User: Here are a target, a DUF982 domain-containing protein from Rhizobiaceae, and a starting nanobody.

Target: MSTLVIESDFTVAWKVPVQVRVGRGFVESVRGPEEGLQYLSYRWPVTSGTCYDEARLKCLRALQKRFPCEAARDAFILAAQEARMLAS

Nanobody: QVQLVESGGGSVQAGGSLRLSCAASGSISSFNRVGWYRQAPGKQRELVAAISSGGSTSYADFVKGRFTISRDNAKNTVYLQMNSLKPEDTAVYYCKAMRIPEDSRLSVEFYWGQGTQVTVSS

Folding the sequences together gives this model.
């Protein structure tokens, strides 16, 4: 059975990007849950930990429209803090 | 394993139109999201538009009203129709696909195309 919801313009971007630093690089903006997953998958120094796991799950659910986009941002910030990547 | 091939880029004058195509070597319907990103020289790569497996679309604020993303599952292709092009749209455009394999909360797959250049002259 199709689960068609009324089409709306769901934001895939966070209202305020999260600023991160990968290693000794420049500060980079992470603008939404899909980019967050990209960073968590390929740019993170350690791909484990409670905050890391929650951020991955919540960003995935936000992309599936099963979790609030801005709440996924909160989880991503906590993961960035856990990994010492938060840049402000 | 999965290959994404962009086509349809090129040079146009401001106000012109282009249609980008992203052909997948596998079933495009197996991806949770397929989208277009762009990167201009000296700038961070940014989302332009995305379409979900269920057909929901989203657009960056700067391109809504001018660009339309669509999907043809039979041809395994995602399109980006770009109208009213501006010099600021000059960039390399990349197709990106995301797949979340079943039963894996930590296994997400991202695939990128090689990029296609779009140049809009004034």
């Amino acid at each position: 059975m199709s689960t068609l919801v009324i089409e709306s313009d769901f934001t895939v971007a966070w209202k305020v990007p999260v600023q991160v630093r990968v290693g000794r690089g420049f500060v980079e903006s992470v603008r939404g849950p899909e980019e967050g997953l990209q960073y968590l998958s390929y740019r993170w120094p350690v791909t484990s930990g409670t905050c890391y796991d929650e951020a991955r799950l919540k960003c995935l659910r936000a992309l599936q429209k099963r979790f609030p986009c801005e709440a996924a941002r909160d989880a991503f910030i906590l993961a960035a803090q856990e990994a010492r990547m938060l840049a402000s | 394993q999965v290959q994404l091939v962009e086509s349809g880029g090129g040079s146009v004058q401001a106000g012109g139109s282009l249609r980008l195509s992203c052909a997948a070597s596998g079933s495009i319907s197996s991806f949770n999201r397929v989208g277009w990103y762009r990167q201009a020289p000296g700038k961070q790569r940014e989302l332009v538009a995305a379409i979900s497996s269920g057909g929901s679309t989203s657009y960056a604020d700067f391109v809504k009203g001018r660009f339309t993303i669509s999907r043809d599952n039979a041809k395994n292709t995602v399109y980006l129709q770009m109208n009213s092009l501006k010099p600021e749209d000059t960039a390399v455009y990349y197709c990106k696909a995301m797949r979340i394999p079943e039963d894996s909360r930590l296994s997400v797959e991202f695939y990128w195309g090689q990029g296609t250049q779009v140049t809009v002259s004034s």

How does the nanobody sit?

Model: Its placement is too uncertain to say. All structures and binding outcomes here come from computer modelling, not measurement. Residues are numbered sequentially along each chain, not by an antibody scheme.

User: Each round changes the incumbent, the best design so far. Is it bad news for binding to put leucine in place of Arg33 in CDR1, valine in place of Ser58 in CDR2 and tyrosine in place of Val108 in CDR3?

Model: Yes, predicted binding suffers. Neither design has a reliable pose, so contacts offer no explanation, and no single change can be blamed. The starting design stays.

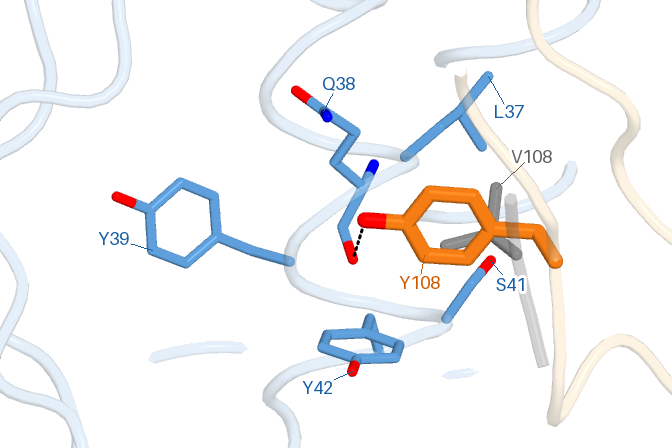
Tyrosine in place of Val108 near target Leu37, Gln38 and Tyr42, with the old side chain gray, the new one orange and target residues blue. Throughout, dashed lines are the polar contacts of just the one model drawn; some don't hold up in repeat predictions, and the text doesn't count them.

User: Is leucine in place of Phe110, in CDR3, an upgrade?

Model: No, it's a predicted downgrade, and is dropped. Leucine keeps the hydrophobic character without the flat ring, but both poses are too uncertain to show why that matters.

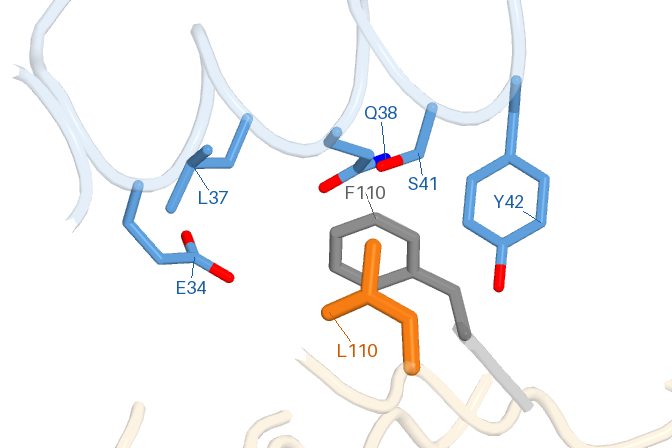
Leucine in place of Phe110, with target Glu34, Leu37, Gln38 and Tyr42.

User: Could aspartate in place of Ser58, in CDR2, give a tighter hold?

Model: Yes, the modelled hold is tighter, and a credible pose emerges. Asp58 rests against target Val12 and forms a salt bridge with target Lys65. That charge pairing, which serine cannot offer, probably helps anchor the nanobody. This becomes the incumbent.

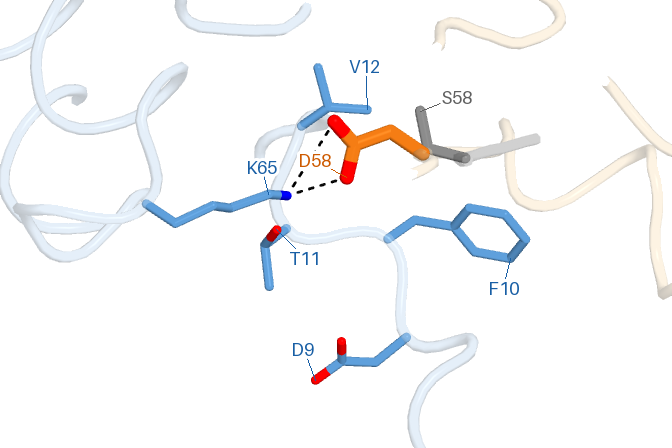
Aspartate in place of Ser58, with target Val12 and Lys65.

User: Does histidine in place of Arg33, in CDR1, weaken or strengthen the grip?

Model: It greatly weakens the predicted grip. Arg33 makes a salt bridge with target Glu34, whereas the variant has no dependable pose. Histidine is shorter and mostly uncharged, so it probably cannot sustain that pairing. Arg33 stays.

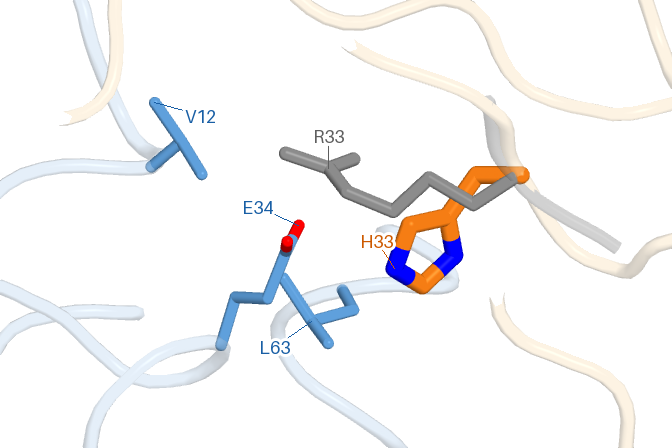
Histidine in place of Arg33, with target Val12, Glu34 and Leu63.

User: Is the variant with tyrosine in place of Phe110 the better binder?

Model: No, it's predicted to be far worse, and its placement becomes uncertain. In the incumbent, this CDR3 residue nestles among target Glu34, Leu37, Gln38 and Tyr42, with a backbone hydrogen bond to Tyr42. Since leucine also falls short, the site seems to suit a plain aromatic ring with no added hydroxyl. Phe110 stays.

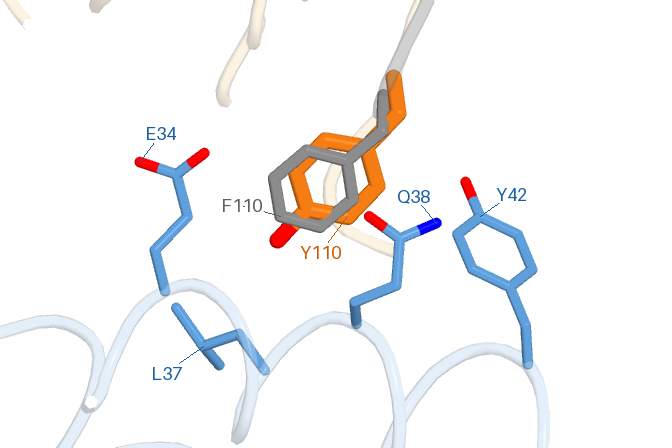
Tyrosine in place of Phe110, with target Glu34, Leu37, Gln38 and Tyr42.

User: Is phenylalanine in place of Ser107, in CDR3, bad news for binding?

Model: No, the prediction is neutral. Serine only grazes target Arg56, while the ring lies against target Thr47. There seems to be room for bulk but little reward, so serine stays.

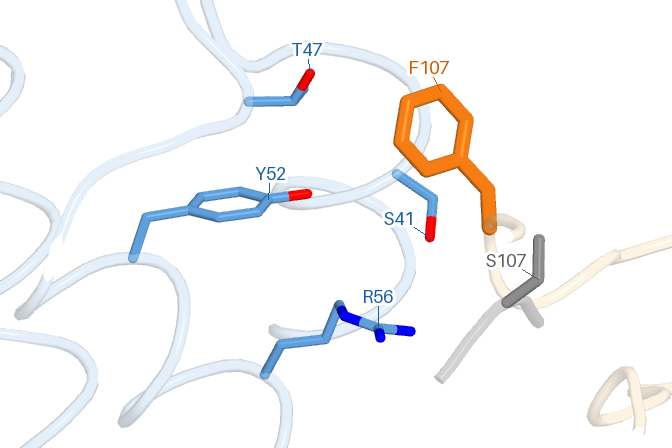
Phenylalanine in place of Ser107, with target Ser41, Thr47, Tyr52 and Arg56.

User: Is alanine in place of Leu106, also in CDR3, an upgrade?

Model: Yes, a large predicted upgrade, and the new incumbent. Both residues make a backbone hydrogen bond to target Arg56. With alanine, the binder's Val108 also meets target Leu60, and its framework Arg45 gains a backbone hydrogen bond to target Arg31. The smaller side chain may let the loop settle more snugly.

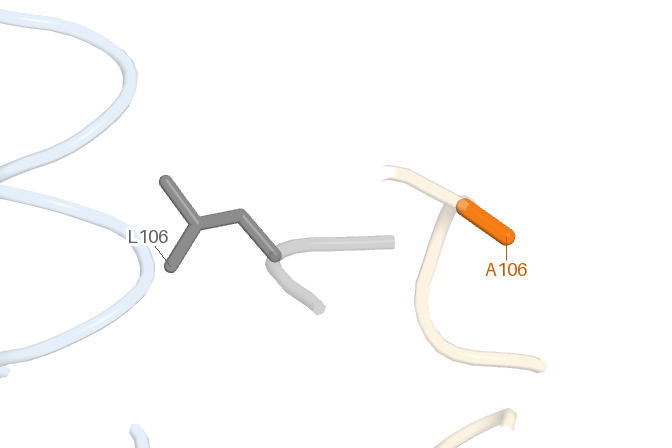
Alanine in place of Leu106.

User: Could aspartate in place of Ser107 give a tighter hold?

Model: No, the modelled hold is much looser. Ser107 now sits against target Ser41, whereas aspartate merely brushes target Arg56. The binder's Val108 loses its backbone hydrogen bond to Ser41 and its contact with target Leu60. New hydrogen bonds, from binder Val108 to target Tyr42 and binder Gln44 to target Ser29, do not compensate. Since phenylalanine is tolerated in the earlier design, charge is a likelier problem than size. Serine stays.

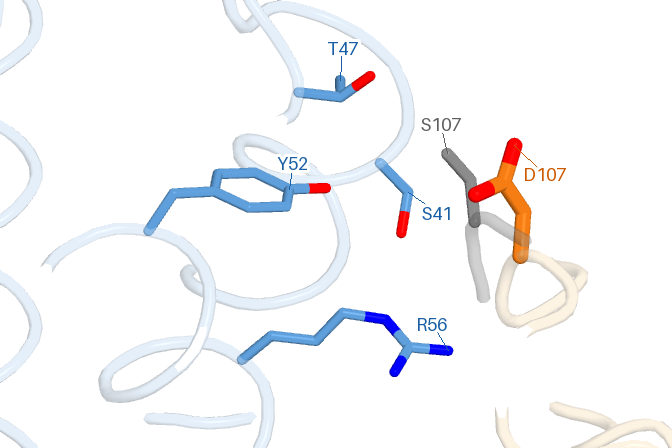
Aspartate in place of Ser107, with target Ser41, Thr47, Tyr52 and Arg56.

User: Does aspartate in place of Ile28, in CDR1, weaken or strengthen the grip?

Model: It strengthens the predicted grip and is carried forward. Neither residue has a lasting contact with the target. The binder's Val108 gains one with target Arg56, but that hardly explains the benefit of a change in another loop.

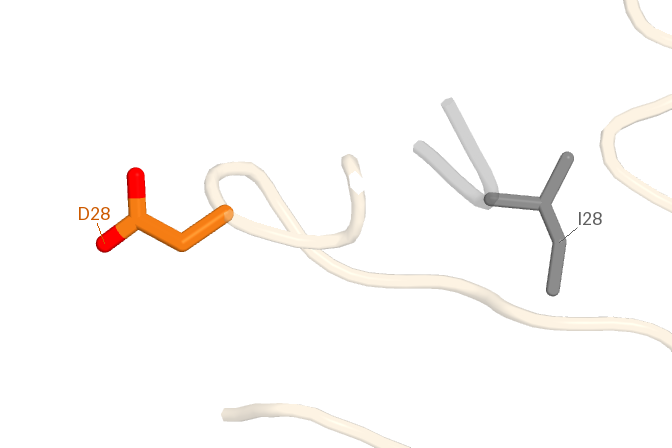
Aspartate in place of Ile28.

User: Take three CDR3 changes: leucine in place of Pro101, aspartate in place of Glu102 and lysine in place of Arg105. Is that the better binder?

Model: Yes, it's predicted better, and all three are kept. Pro101's faint contact with target Arg56 disappears, position 102 stays clear of the target, and Lys105 gains a backbone hydrogen bond to Arg56.

The pose also shifts. The binder's Asp103 gains a salt bridge with target Arg61 and a hydrogen bond to target Gln64, and its framework Leu47 meets target Val12. Meanwhile, binder Ser107 and Val108 let go of target Ser41, and Val108 leaves Arg56. The loop may be better seated overall, but no single change can take the credit.

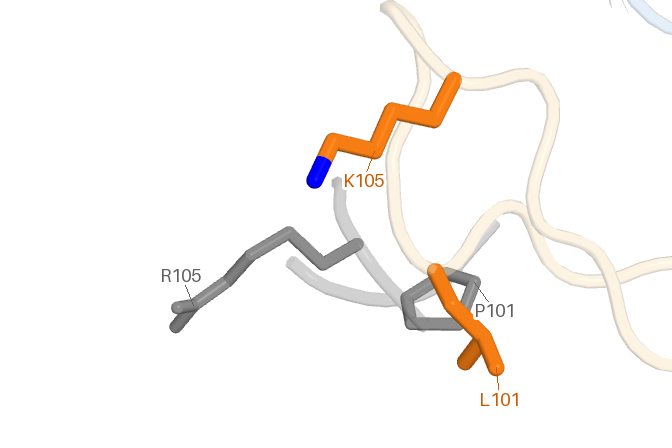
Lysine in place of Arg105 and leucine in place of Pro101.

User: Is phenylalanine in place of Asp103, in CDR3, bad news for binding?

Model: Yes, predicted binding suffers. The salt bridge and backbone hydrogen bond to target Arg61 go, as does the hydrogen bond to target Gln64. The ring only skims target Leu57, Leu60 and Gln64, apparently a poor trade for those polar links. Asp103 stays.

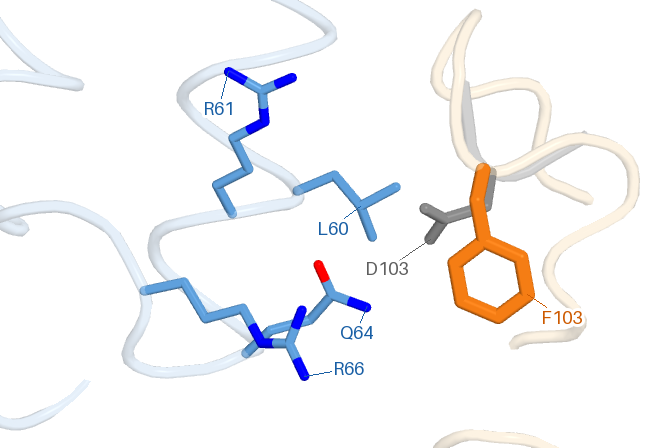
Phenylalanine in place of Asp103, with target Leu60, Arg61 and Gln64.

User: Is glycine in place of neighbouring Ser104 an upgrade?

Model: No, it's a steep predicted downgrade. Serine touches target Leu57 and Arg61 only lightly, and glycine makes no stable contact. Yet binder Asp103 loses its salt bridge to Arg61 and hydrogen bond to target Gln64, and binder Ala106 stops leaning on target Arg56. Glycine's flexibility may unsettle the loop that positions them. Ser104 stays.

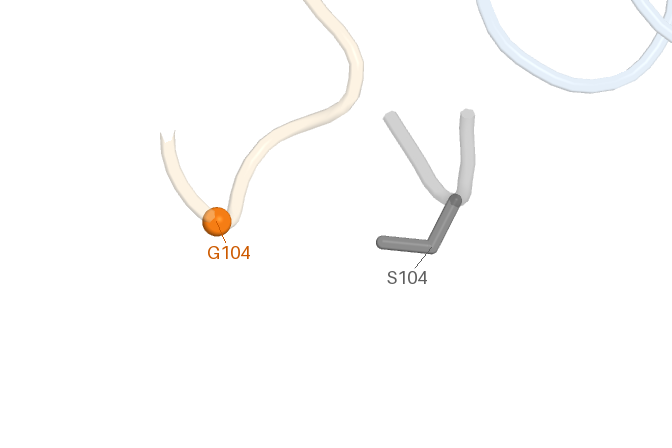
Glycine in place of Ser104.

User: Could phenylalanine in place of Met98, in CDR3, give a tighter hold?

Model: No, the modelled hold is looser. Methionine lies against target Leu63, and the ring reaches target Leu60 as well, so the contacts don't explain the loss. Perhaps a flexible chain fits better than a rigid ring. Met98 stays.

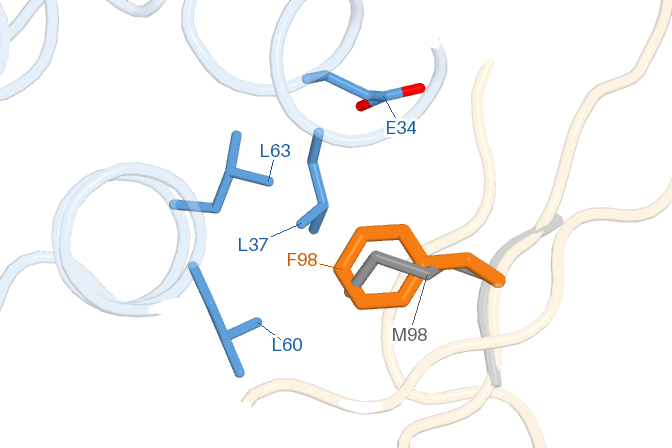
Phenylalanine in place of Met98, with target Leu60 and Leu63.

User: Does asparagine in place of Asp103 weaken or strengthen the grip?

Model: Neither, the predicted grip is essentially unchanged. Asparagine keeps the backbone hydrogen bond to target Arg61 and the hydrogen bond to target Gln64, and swaps the Arg61 salt bridge for a hydrogen bond. Set beside phenylalanine, this suggests that hydrogen bonding matters more here than charge. The incumbent stands.

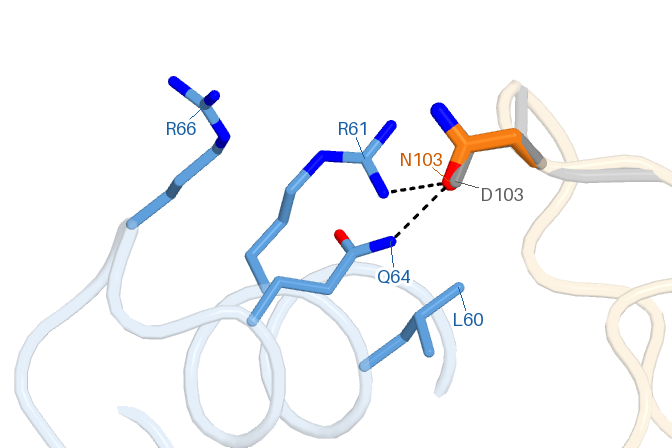
Asparagine in place of Asp103, with target Arg61 and Gln64.

User: What about isoleucine in place of Asp28 and phenylalanine in place of Ser29 in CDR1, plus serine in place of Lys105 in CDR3? Is that the better binder?

Model: No, it's predicted comparable, and none is kept. Positions 28 and 29 remain off the interface, and Ser105 retains the backbone hydrogen bond to target Arg56, which should not require lysine. Undoing Asp28 carries no net cost here, though the other changes could mask one.

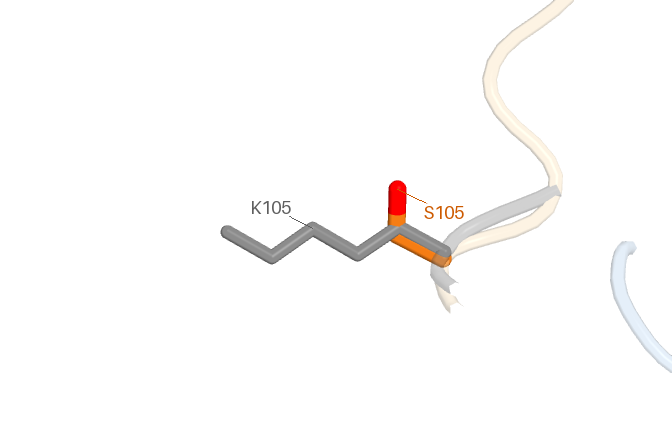
Serine in place of Lys105.

User: Is arginine in place of Tyr59, in CDR2, bad news for binding?

Model: No, it's neutral in the prediction. Tyrosine's glancing contacts with target Asp9, Phe10 and Val12 give way to a salt bridge with target Glu7. That pair may be too exposed to water to add much. Tyr59 stays.

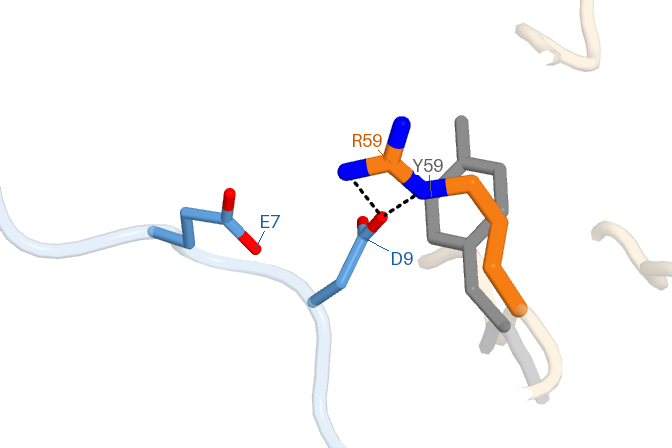
Arginine in place of Tyr59, with target Glu7 and Asp9.

User: Which design comes out best, and what does this target want?

Model: The best is the round ten design, carrying Asp28, Asp58, Leu101, Asp102, Lys105 and Ala106. It has a confidently modelled interface and is predicted to bind far better than the start.

Final design: QVQLVESGGGSVQAGGSLRLSCAASGSDSSFNRVGWYRQAPGKQRELVAAISSGGSTDYADFVKGRFTISRDNAKNTVYLQMNSLKPEDTAVYYCKAMRILDDSKASVEFYWGQGTQVTVSS

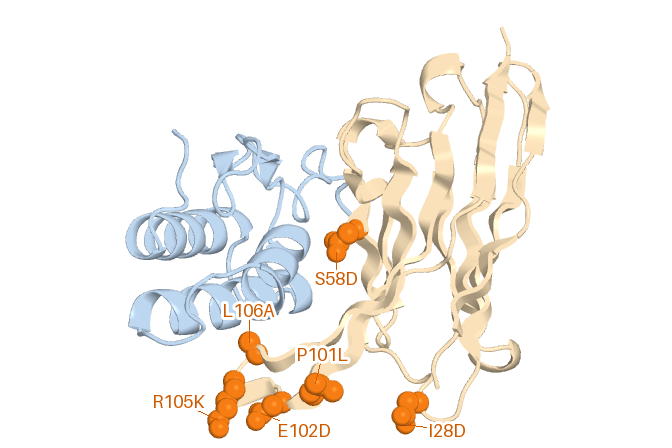
The final complex, with the target pale blue, the binder pale orange and side chains that differ from the start as orange spheres.

The predictions favor complementary charges at two sites: binder Arg33 and Lys96 pair with target Glu34, and binder Asp58 with target Lys65. Framework Tyr37 adds a hydrogen bond to Glu34, although neither it nor Lys96 is tested by a change.

CDR3 carries much of the rest, along the target's helices. The predictions favor Phe110 against target Leu37, Gln38 and Tyr42, and flexible Met98 against target Leu63. They also favor a small alanine at 106 beside target Arg56, Leu57 and Leu60, and aspartate or asparagine at 103 to engage target Arg61 and Gln64. Serine at 104 appears to support that arrangement.

They argue against histidine at 33, leucine or tyrosine at 110, phenylalanine at 98 or 103, glycine at 104, leucine at 106 and aspartate at 107. An extra contact alone is no assurance of better predicted binding, and keeping CDR3 well seated seems to matter more.